# Nanobody mutations against Kribbella RraB

The target was the ribonuclease E inhibitor RraB from Kribbella: MTVEDVVAAQLEMTDGTWGALRGEGVVEGSLLRLDFTFLGGEEGAAEELKRALSGEVAVVQVSAHQTGVFRKRRVWLVTGTTEPRPVSLPALREWVERLVRLGDQYGMEFDGWGAEVPST

The starting binder was this nanobody, numbered sequentially along the chain: QVQLVESGGGLVQAGGSLRLSCAASGSVLPISELGWYRQAPGKQREVVATSTSDGITNYADSVKGRFTISRDNDKNTVDLQMNNLKPEDTADYYCRARIRIRPDTSLYYWGQGTQVTVSS

Predicted complex (target, then binder):
């Protein structure tokens, strides 16, 4: 629907994810590499979003996948990871909202995020 | 807190075999994927083989037919049987655990690594 509806839904999901991260031992201030995925139907949009992200993330790339068995569709992904950064719920909410809005600006749907925690 | 401990690395002559083992502990949630990655000096870390908790495996093209991944869900271990080893298999080998904390979000953990050296 609206970008505001998407932001609200993603922030609610982020609140839940923070709780699960705490259950796995992540605390406020933990350093994590965050990863993200965007989806879209247009290669040009994906390439522009990649360019917009390139100055602020460690890695970003565009890839294509075909979906559907009977009627094949091309889906373009923008995926990437950040440098390690300290996390907190407010920081994660701000980061997710910004990515959702950036994706919307380029006609790309924010599909989700994850994290990497170094083992001892 | 999740911990991964690798073992089984060493020096072996070309054509030989090694078995790597990885034991995972400390996860509150089921580990959805365990896998082996490797990194040769000056190169990026690359996937070698992965195994999901429901038995789906995937292999890099360079190791298909020579390496076999096996997973024990009860012990939270994953082994990599490496046969017909070649000098180009020389690398540090790392275990990675994926924990799906939400349907759209994963948390990743790495082991400290075990060295494999294959001599001519």
């Amino acid at each position: 629907m609206t970008v505001e509806d998407v932001v609200a839904a993603q922030l609610e999901m982020t609140d839940g994810t923070w709780g699960a991260l705490r259950g796995e031992g992540v605390v406020e201030g933990s350093l994590l590499r965050l990863d993200f995925t965007f989806l879209g139907g247009e290669e040009g949009a994906a390439e522009e979003l990649k360019r917009a992200l390139s100055g602020e993330v460690a890695v970003v790339q565009v890839s294509a996948h075909q979906t559907g068995v009977f009627r094949k569709r091309r889906v373009w992904l923008v995926t990437g990871t950040t440098e390690p950064r300290p996390v907190s719920l407010p920081a994660l909410r701000e980061w997710v909202e910004r990515l959702v809005r950036l994706g919307d600006q380029y006609g790309m749907e924010f599909d989700g995020w994850g994290a990497e925690v170094p083992s001892t | 807190q999740v911990q991964l401990v690798e073992s089984g690395g060493g020096l072996v002559q070309a054509g030989g075999s090694l078995r790597l083992s990885c034991a995972a502990s400390g996860s509150v949630l089921p580990i959805s994927e365990l896998g082996w990655y490797r990194q040769a000096p000056g190169k990026q870390r690359e996937v070698v083989a992965t195994s999901t908790s429901d038995g789906i495996t995937n292999y890099a093209d360079s190791v298909k037919g020579r390496f076999t991944i096996s997973r024990d869900n009860d012990k939270n271990t994953v082994d990599l049987q490496m046969n017909n080893l070649k000098p180009e298999d020389t690398a540090d080998y790392y275990c990675r655990a994926r924990i799906r904390i939400r349907p759209d979000t994963s948390l990743y953990y790495w082991g400290q690594g075990t060295q494999v050296t294959v001599s001519s």

Nothing was measured; all structures and effects on binding were computed.

Trial 1. Leu107Ile changed a residue in the binder's CDR3 loop that rested against target Leu21, Glu24 and Ala115. The predicted interaction was weaker than that of the starting design, which remained the reference, meaning the best design so far. The variant could not be placed reliably, but branching closer to the backbone may have suited this hydrophobic patch poorly.

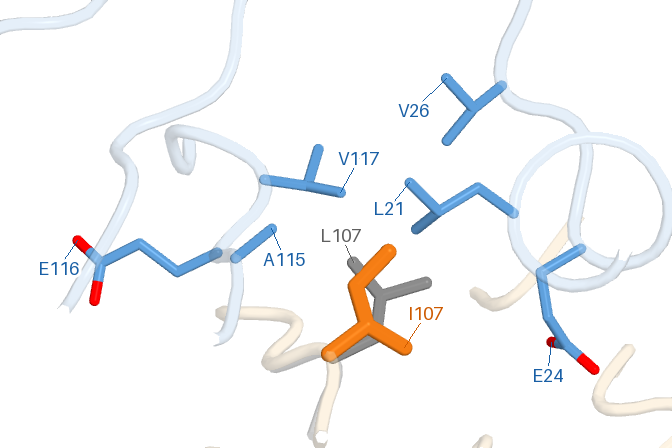
Leu107Ile near target Leu21, Glu24 and Ala115, with the old side chain gray, the new one orange and target residues blue. Here and below, any dashes link polar atoms that lie close in one sampled model; the discussion ignores those that don't recur across predictions.

Trial 2. Leu107Trp put a large aromatic group where leucine met the same three target residues. Calculations indicated that it strongly disfavored complex formation, and it was dropped. No dependable structure emerged; the indole was perhaps too bulky for the space between the target's helix and strand.

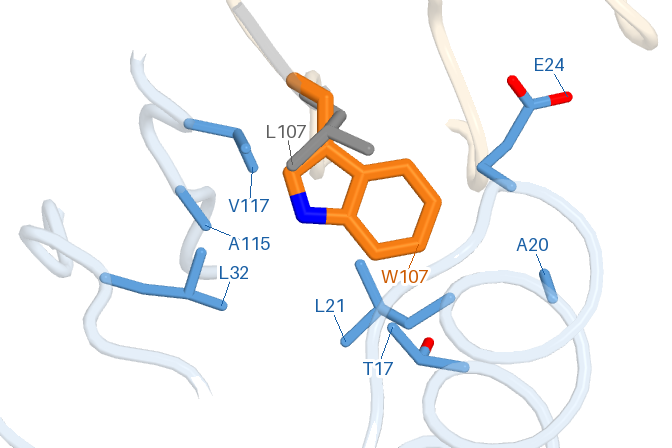
Leu107Trp laid onto the earlier design's pose, near target Leu21, Ala115 and Val117.

Trial 3. Tyr108Arg replaced a CDR3 residue that lay against target Glu116 and made backbone hydrogen bonds with Ala115 and Val117. The variant roughly kept its predicted affinity, and the reference stood. Arginine preserved those contacts and added a salt bridge to target Asp35, while a bond to the target's Trp113 backbone passed from binder Thr105 to Asp104. Backbone pairing may have mattered more here than side-chain identity.

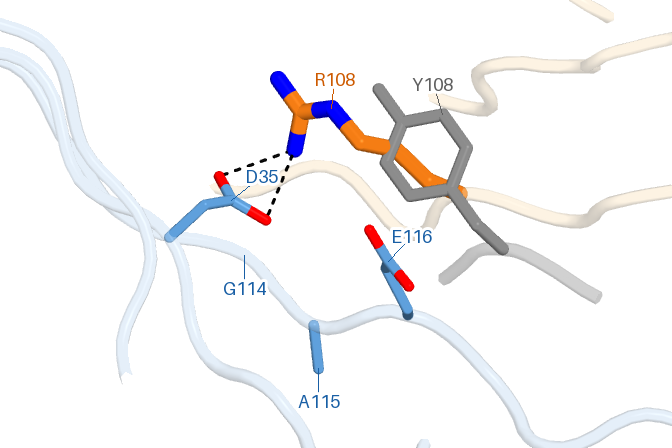
Tyr108Arg beside target Asp35, Ala115 and Glu116.

Trial 4. Asp104Ser removed a charge from a CDR3 residue that only grazed target Met13, Asp111, Gly112 and Trp113. The predicted effect was stronger binding, and the variant became the reference. Ser104 hydrogen-bonded to target Gln10 and paired with the backbone of Trp113. Binder Arg102 and Pro103 reached target Met13, and binder Thr105 bonded to target Thr17, although CDR1 lost its bonds to target Glu24 and binder Ile101 left target Leu21. Relief of repulsion near target Asp111 was a plausible cause.

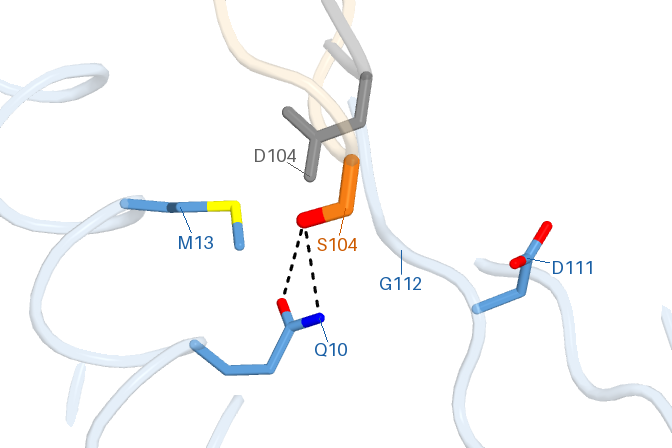
Asp104Ser among target Gln10, Met13, Asp111 and Gly112.

Trial 5. Pro103Ser and Leu107Ala changed two CDR3 residues, the first touching target Met13 and the second Leu21 and Val117. This binder was a far weaker predicted hit than the reference and was set aside. Its placement was uncertain. Lost hydrophobic packing or a more flexible loop could each have contributed, and the trial did not separate them.

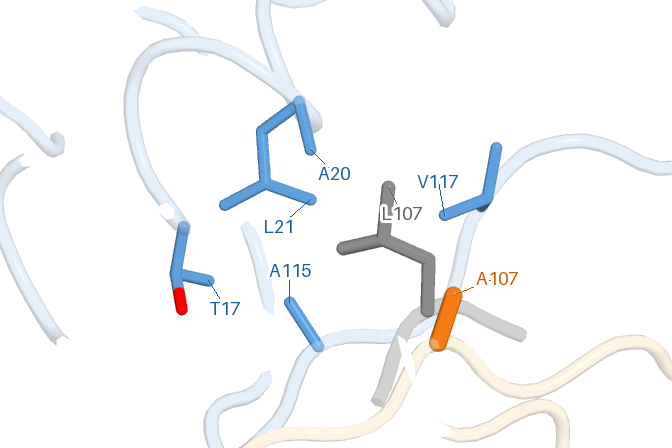
Leu107Ala near target Leu21, Ala115 and Val117.

Trial 6. Ser106Leu enlarged a CDR3 residue whose backbone paired with target Trp113 and Ala115. Introducing it gave much looser computed binding, so serine stayed. With no trustworthy structure, the cause remained open, though a bulky side chain may have disturbed the pairing with the target's strand.

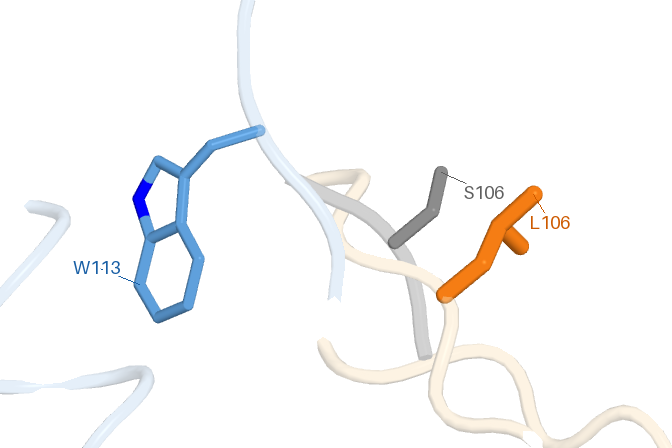
Ser106Leu beside target Trp113.

Trial 7. Arg102Gln put a shorter, neutral side chain at a CDR3 position touching Met13 and Gly16 on the target's helix. The modelled interaction was stronger than that of the reference, and the mutation was carried forward. Gln102 retained only the Met13 contact, so the contacts did not explain the gain.

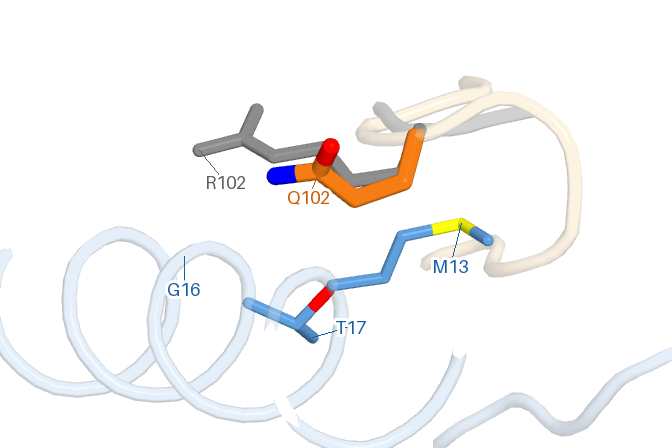
Arg102Gln near target Met13, Gly16 and Thr17.

Trial 8. Pro103Glu and Thr105Asn came together in CDR3. The proline had touched target Met13, while the threonine had hydrogen-bonded to target Thr17 and packed against it and Trp113. Calculations indicated that the pair favored complex formation, and this variant became the reference. Glu103 scarcely reached Met13, whereas Asn105 bonded to both Thr17 and the Trp113 backbone. Binder Gln102 gained contact with target Gly16 and Thr17, and binder Tyr108 with target Ala115; binder Ser104 lost its hydrogen bonds and Ile101 left target Ala20. Asparagine's bridge between helix and strand may have helped, but neither mutation was made alone.

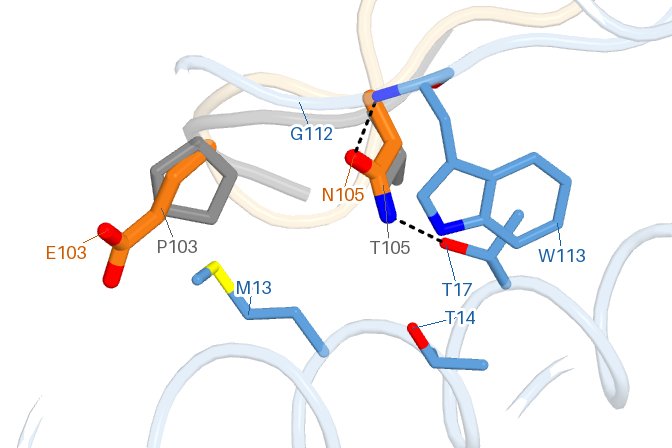
Pro103Glu and Thr105Asn near target Met13, Thr17 and Trp113.

Trial 9. Glu103Pro and Asn105Gly restored proline where glutamate skimmed target Met13 and removed the amide bonded to target Thr17 and Trp113. The variant lost predicted affinity and was not kept. Pro103 made no lasting contact, and Gly105 only brushed its former partners. Binder Gln102 also left target Gly16 and Thr17, and binder Tyr108 lost a bond to target Asp35. The missing amide was a plausible cause, though this pair could not establish it.

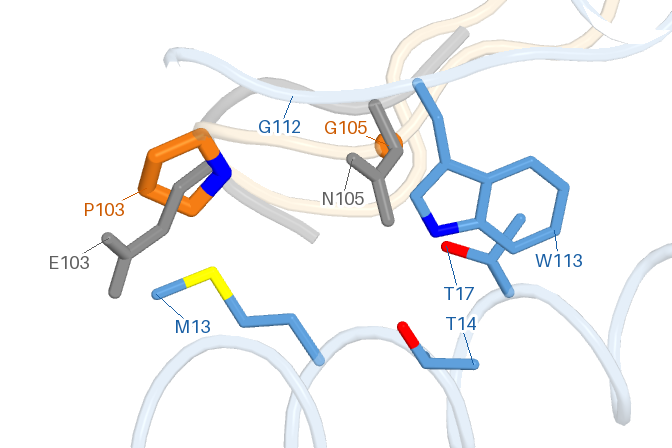
Glu103Pro and Asn105Gly near target Met13, Thr17 and Trp113.

Trial 10. Tyr109Leu replaced a CDR3 residue that hydrogen-bonded to target Glu24 and lay against it and Val117. The predicted effect was weaker binding, so tyrosine stayed. Leucine kept the packing but had no hydroxyl for the bond, which probably mattered. The binder's N-terminus gained contacts with Glu24, while its Gln102 lost some helix contacts and its Tyr108 lost the bond to target Asp35.

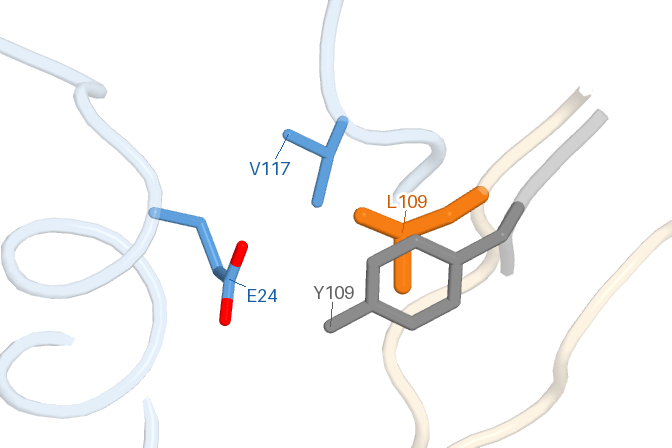
Tyr109Leu beside target Glu24 and Val117.

Trial 11. Asn105Gly, now alone, removed the side chain linking target Thr17 and Trp113. This binder was a weaker predicted hit, and the reference held. Glycine made neither hydrogen bond and hardly touched either residue. Binder Ser104 regained its bond to target Gln10, but binder Gln102 lost some helix contacts and framework Trp110 lost its bond to target Glu116. The result suggested that the asparagine anchored this part of the loop.

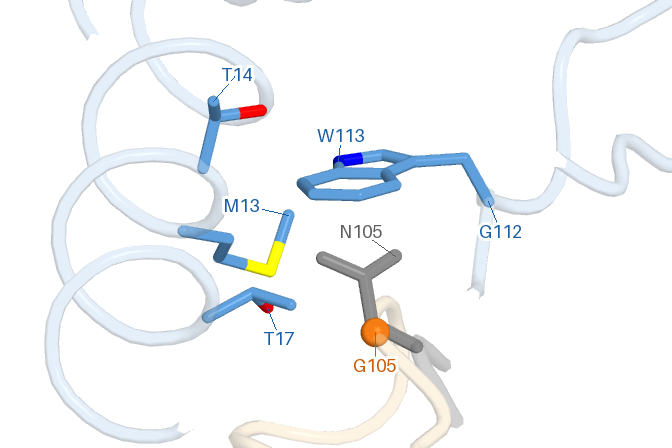
Asn105Gly near target Thr17, Gly112 and Trp113.

Trial 12. Gln102Leu and Asn105Gly removed two amides, the first lying along target Met13, Gly16 and Thr17, the second bonded to Thr17 and Trp113. Introducing both loosened computed binding, and neither was retained. Leu102 touched only Met13, and Gly105 again lacked both bonds. Since Asn105Gly was unfavorable alone, leucine's own effect remained unknown.

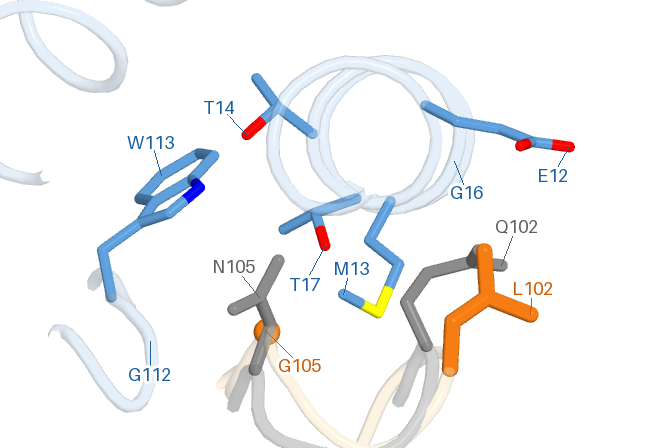
Gln102Leu and Asn105Gly near target Met13, Gly16, Thr17 and Trp113.

Trial 13. Tyr109Trp enlarged the ring that packed against target Glu24 and Val117 and hydrogen-bonded to Glu24. The modelled interaction was weaker than that of the reference, which stood. Tryptophan kept the packing but not the bond; binder Gln102 also lost some helix contacts, and binder Trp110 its bond to target Glu116. Together with the leucine result, this suggested that the tyrosine hydroxyl supplied something hydrophobic bulk did not.

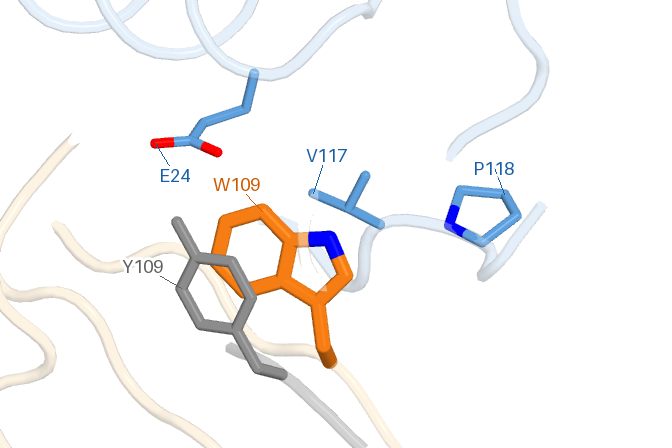
Tyr109Trp beside target Glu24, Val117 and Pro118.

Trial 14. Ile101Ser and Leu107Val shrank two CDR3 side chains, the first touching target Thr17 and the second Leu21 and Val117. Calculations indicated that the pair disfavored complex formation, and it was dropped. Ser101 added a hydrogen bond to Thr17, but Val107 no longer reached Val117, and binder Gln102 lost its Thr17 contact. Reduced packing at binder position 107 would fit the earlier trials, although the serine could also have contributed.

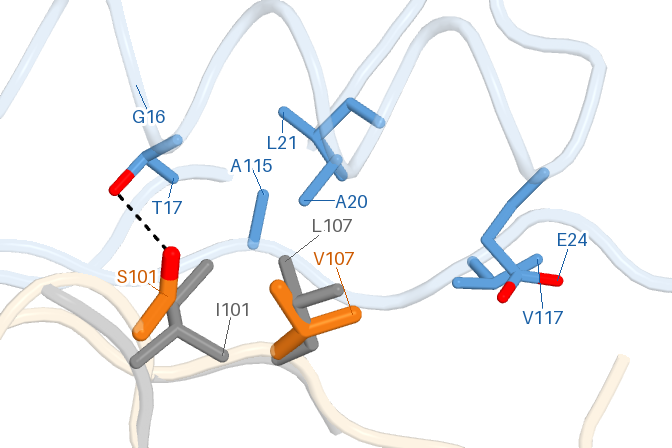
Ile101Ser and Leu107Val near target Thr17, Leu21 and Val117.

Trial 15. Ser104Arg placed a positive charge where serine only lightly touched target Gln10, Met13, Asp111, Gly112 and Trp113. The variant kept about the same predicted affinity and was not adopted. Arginine packed against Met13 and Asp111 and formed salt bridges with target Glu109 and Asp111. The cost of desolvating and ordering a long side chain may have offset them.

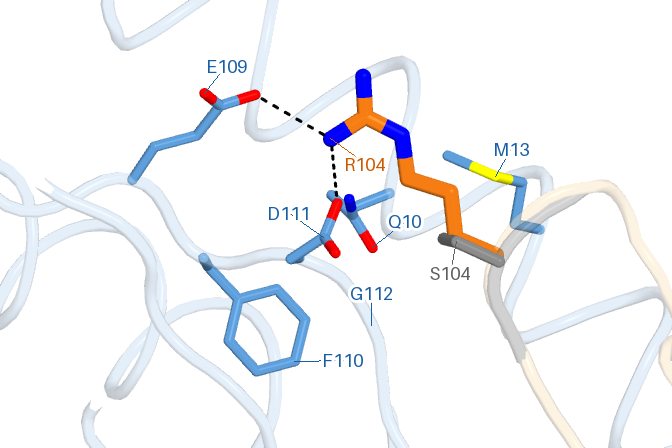
Ser104Arg near target Met13, Glu109 and Asp111.

Trial 16. Ser104Leu put a hydrophobic group at the same loosely engaged position. Predicted binding was neither clearly stronger nor weaker, and serine stayed. Leucine settled against target Met13 and Asp111, suggesting that the site had room for bulk but offered little reward for it.

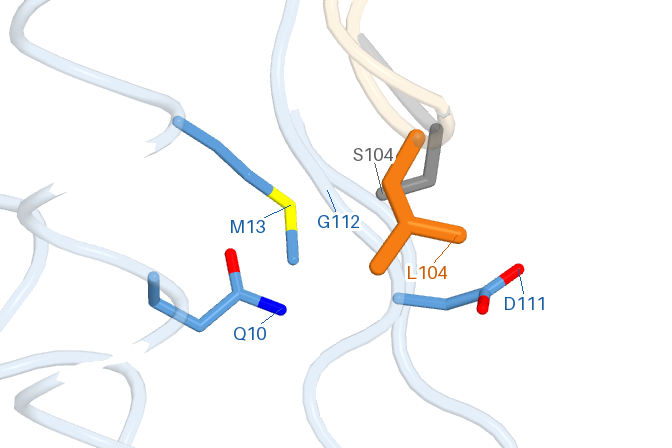
Ser104Leu near target Gln10, Met13 and Asp111.

Trial 17. Ser104Lys and Tyr108Ile changed that serine and a tyrosine that hydrogen-bonded to target Asp35, packed against it and Gly114 through Glu116, and paired with the target's backbone. This binder was a comparable predicted hit, leaving the reference unchanged. Lys104 formed salt bridges with target Glu109 and Asp111. Ile108 kept the backbone pairing and the other packing but lost Asp35, which formed a salt bridge with binder Arg98 instead. Both positions appeared tolerant, though opposing effects could have cancelled.

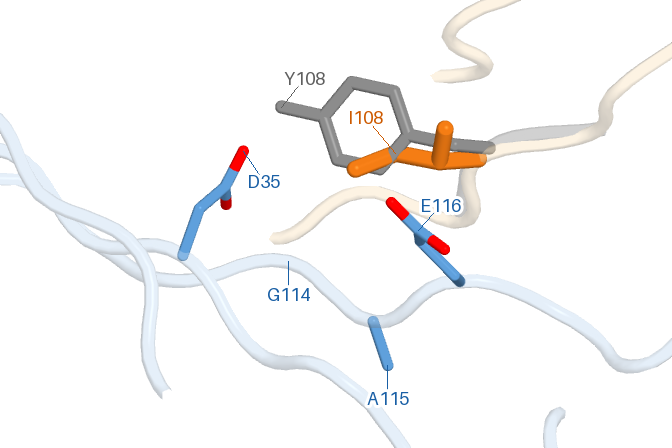
Tyr108Ile beside target Asp35, Gly114, Ala115 and Glu116.

Trial 18. Glu103Asp shortened an acidic CDR3 side chain that just grazed target Met13. Introducing it left computed binding about steady, and glutamate was retained. Asp103 had no persistent target contact. Binder Gln102 lost its helix contacts, while binder Ile101 and Leu107 gained contact with target Ala20. Position 103 probably contributed little directly.

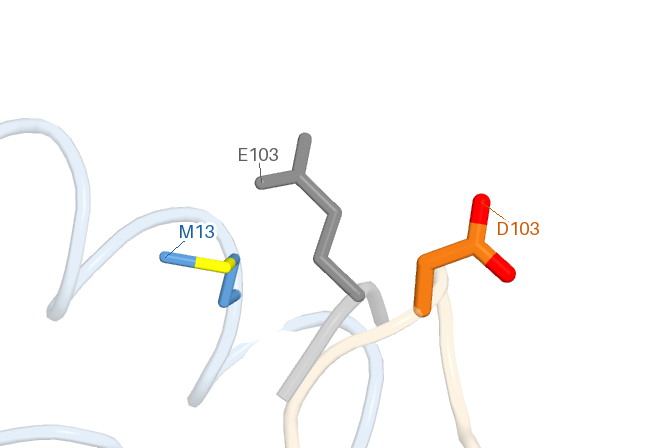
Glu103Asp near target Met13.

The best design was the reference from trial 8, carrying Arg102Gln, Pro103Glu, Asp104Ser and Thr105Asn. It was predicted to bind far better than the start, with a confidently modelled interface.

Its sequence was: QVQLVESGGGLVQAGGSLRLSCAASGSVLPISELGWYRQAPGKQREVVATSTSDGITNYADSVKGRFTISRDNDKNTVDLQMNNLKPEDTADYYCRARIRIQESNSLYYWGQGTQVTVSS

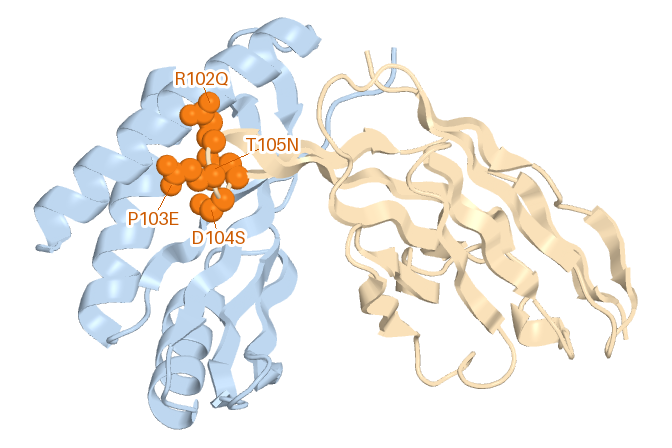
The final complex, with the target pale blue, the binder pale orange and side chains that differ from the start as orange spheres.

The predictions favored a CDR3 that paired its backbone, at binder positions 106 and 108, with target Trp113, Ala115 and Val117 while its side chains reached the neighboring helix. On the binder, they favored asparagine at 105 to bridge target Thr17 and Trp113, a small serine at 106, leucine at 107 to span target Leu21 and Val117, and tyrosine at 109 to bond with target Glu24. Glutamine was preferred to arginine at binder position 102. Binder Ile101 and Trp110 also met the target, but neither was tested alone.

Binder positions 103, 104 and 108 appeared more permissive, and added salt bridges at the last two brought no clear predicted gain. The choices to avoid on the binder, by these predictions, were aspartate at 104 near target Asp111, glycine at 105, leucine at 106, a larger or differently branched residue at 107 (and probably a smaller one), and loss of the tyrosine hydroxyl at 109.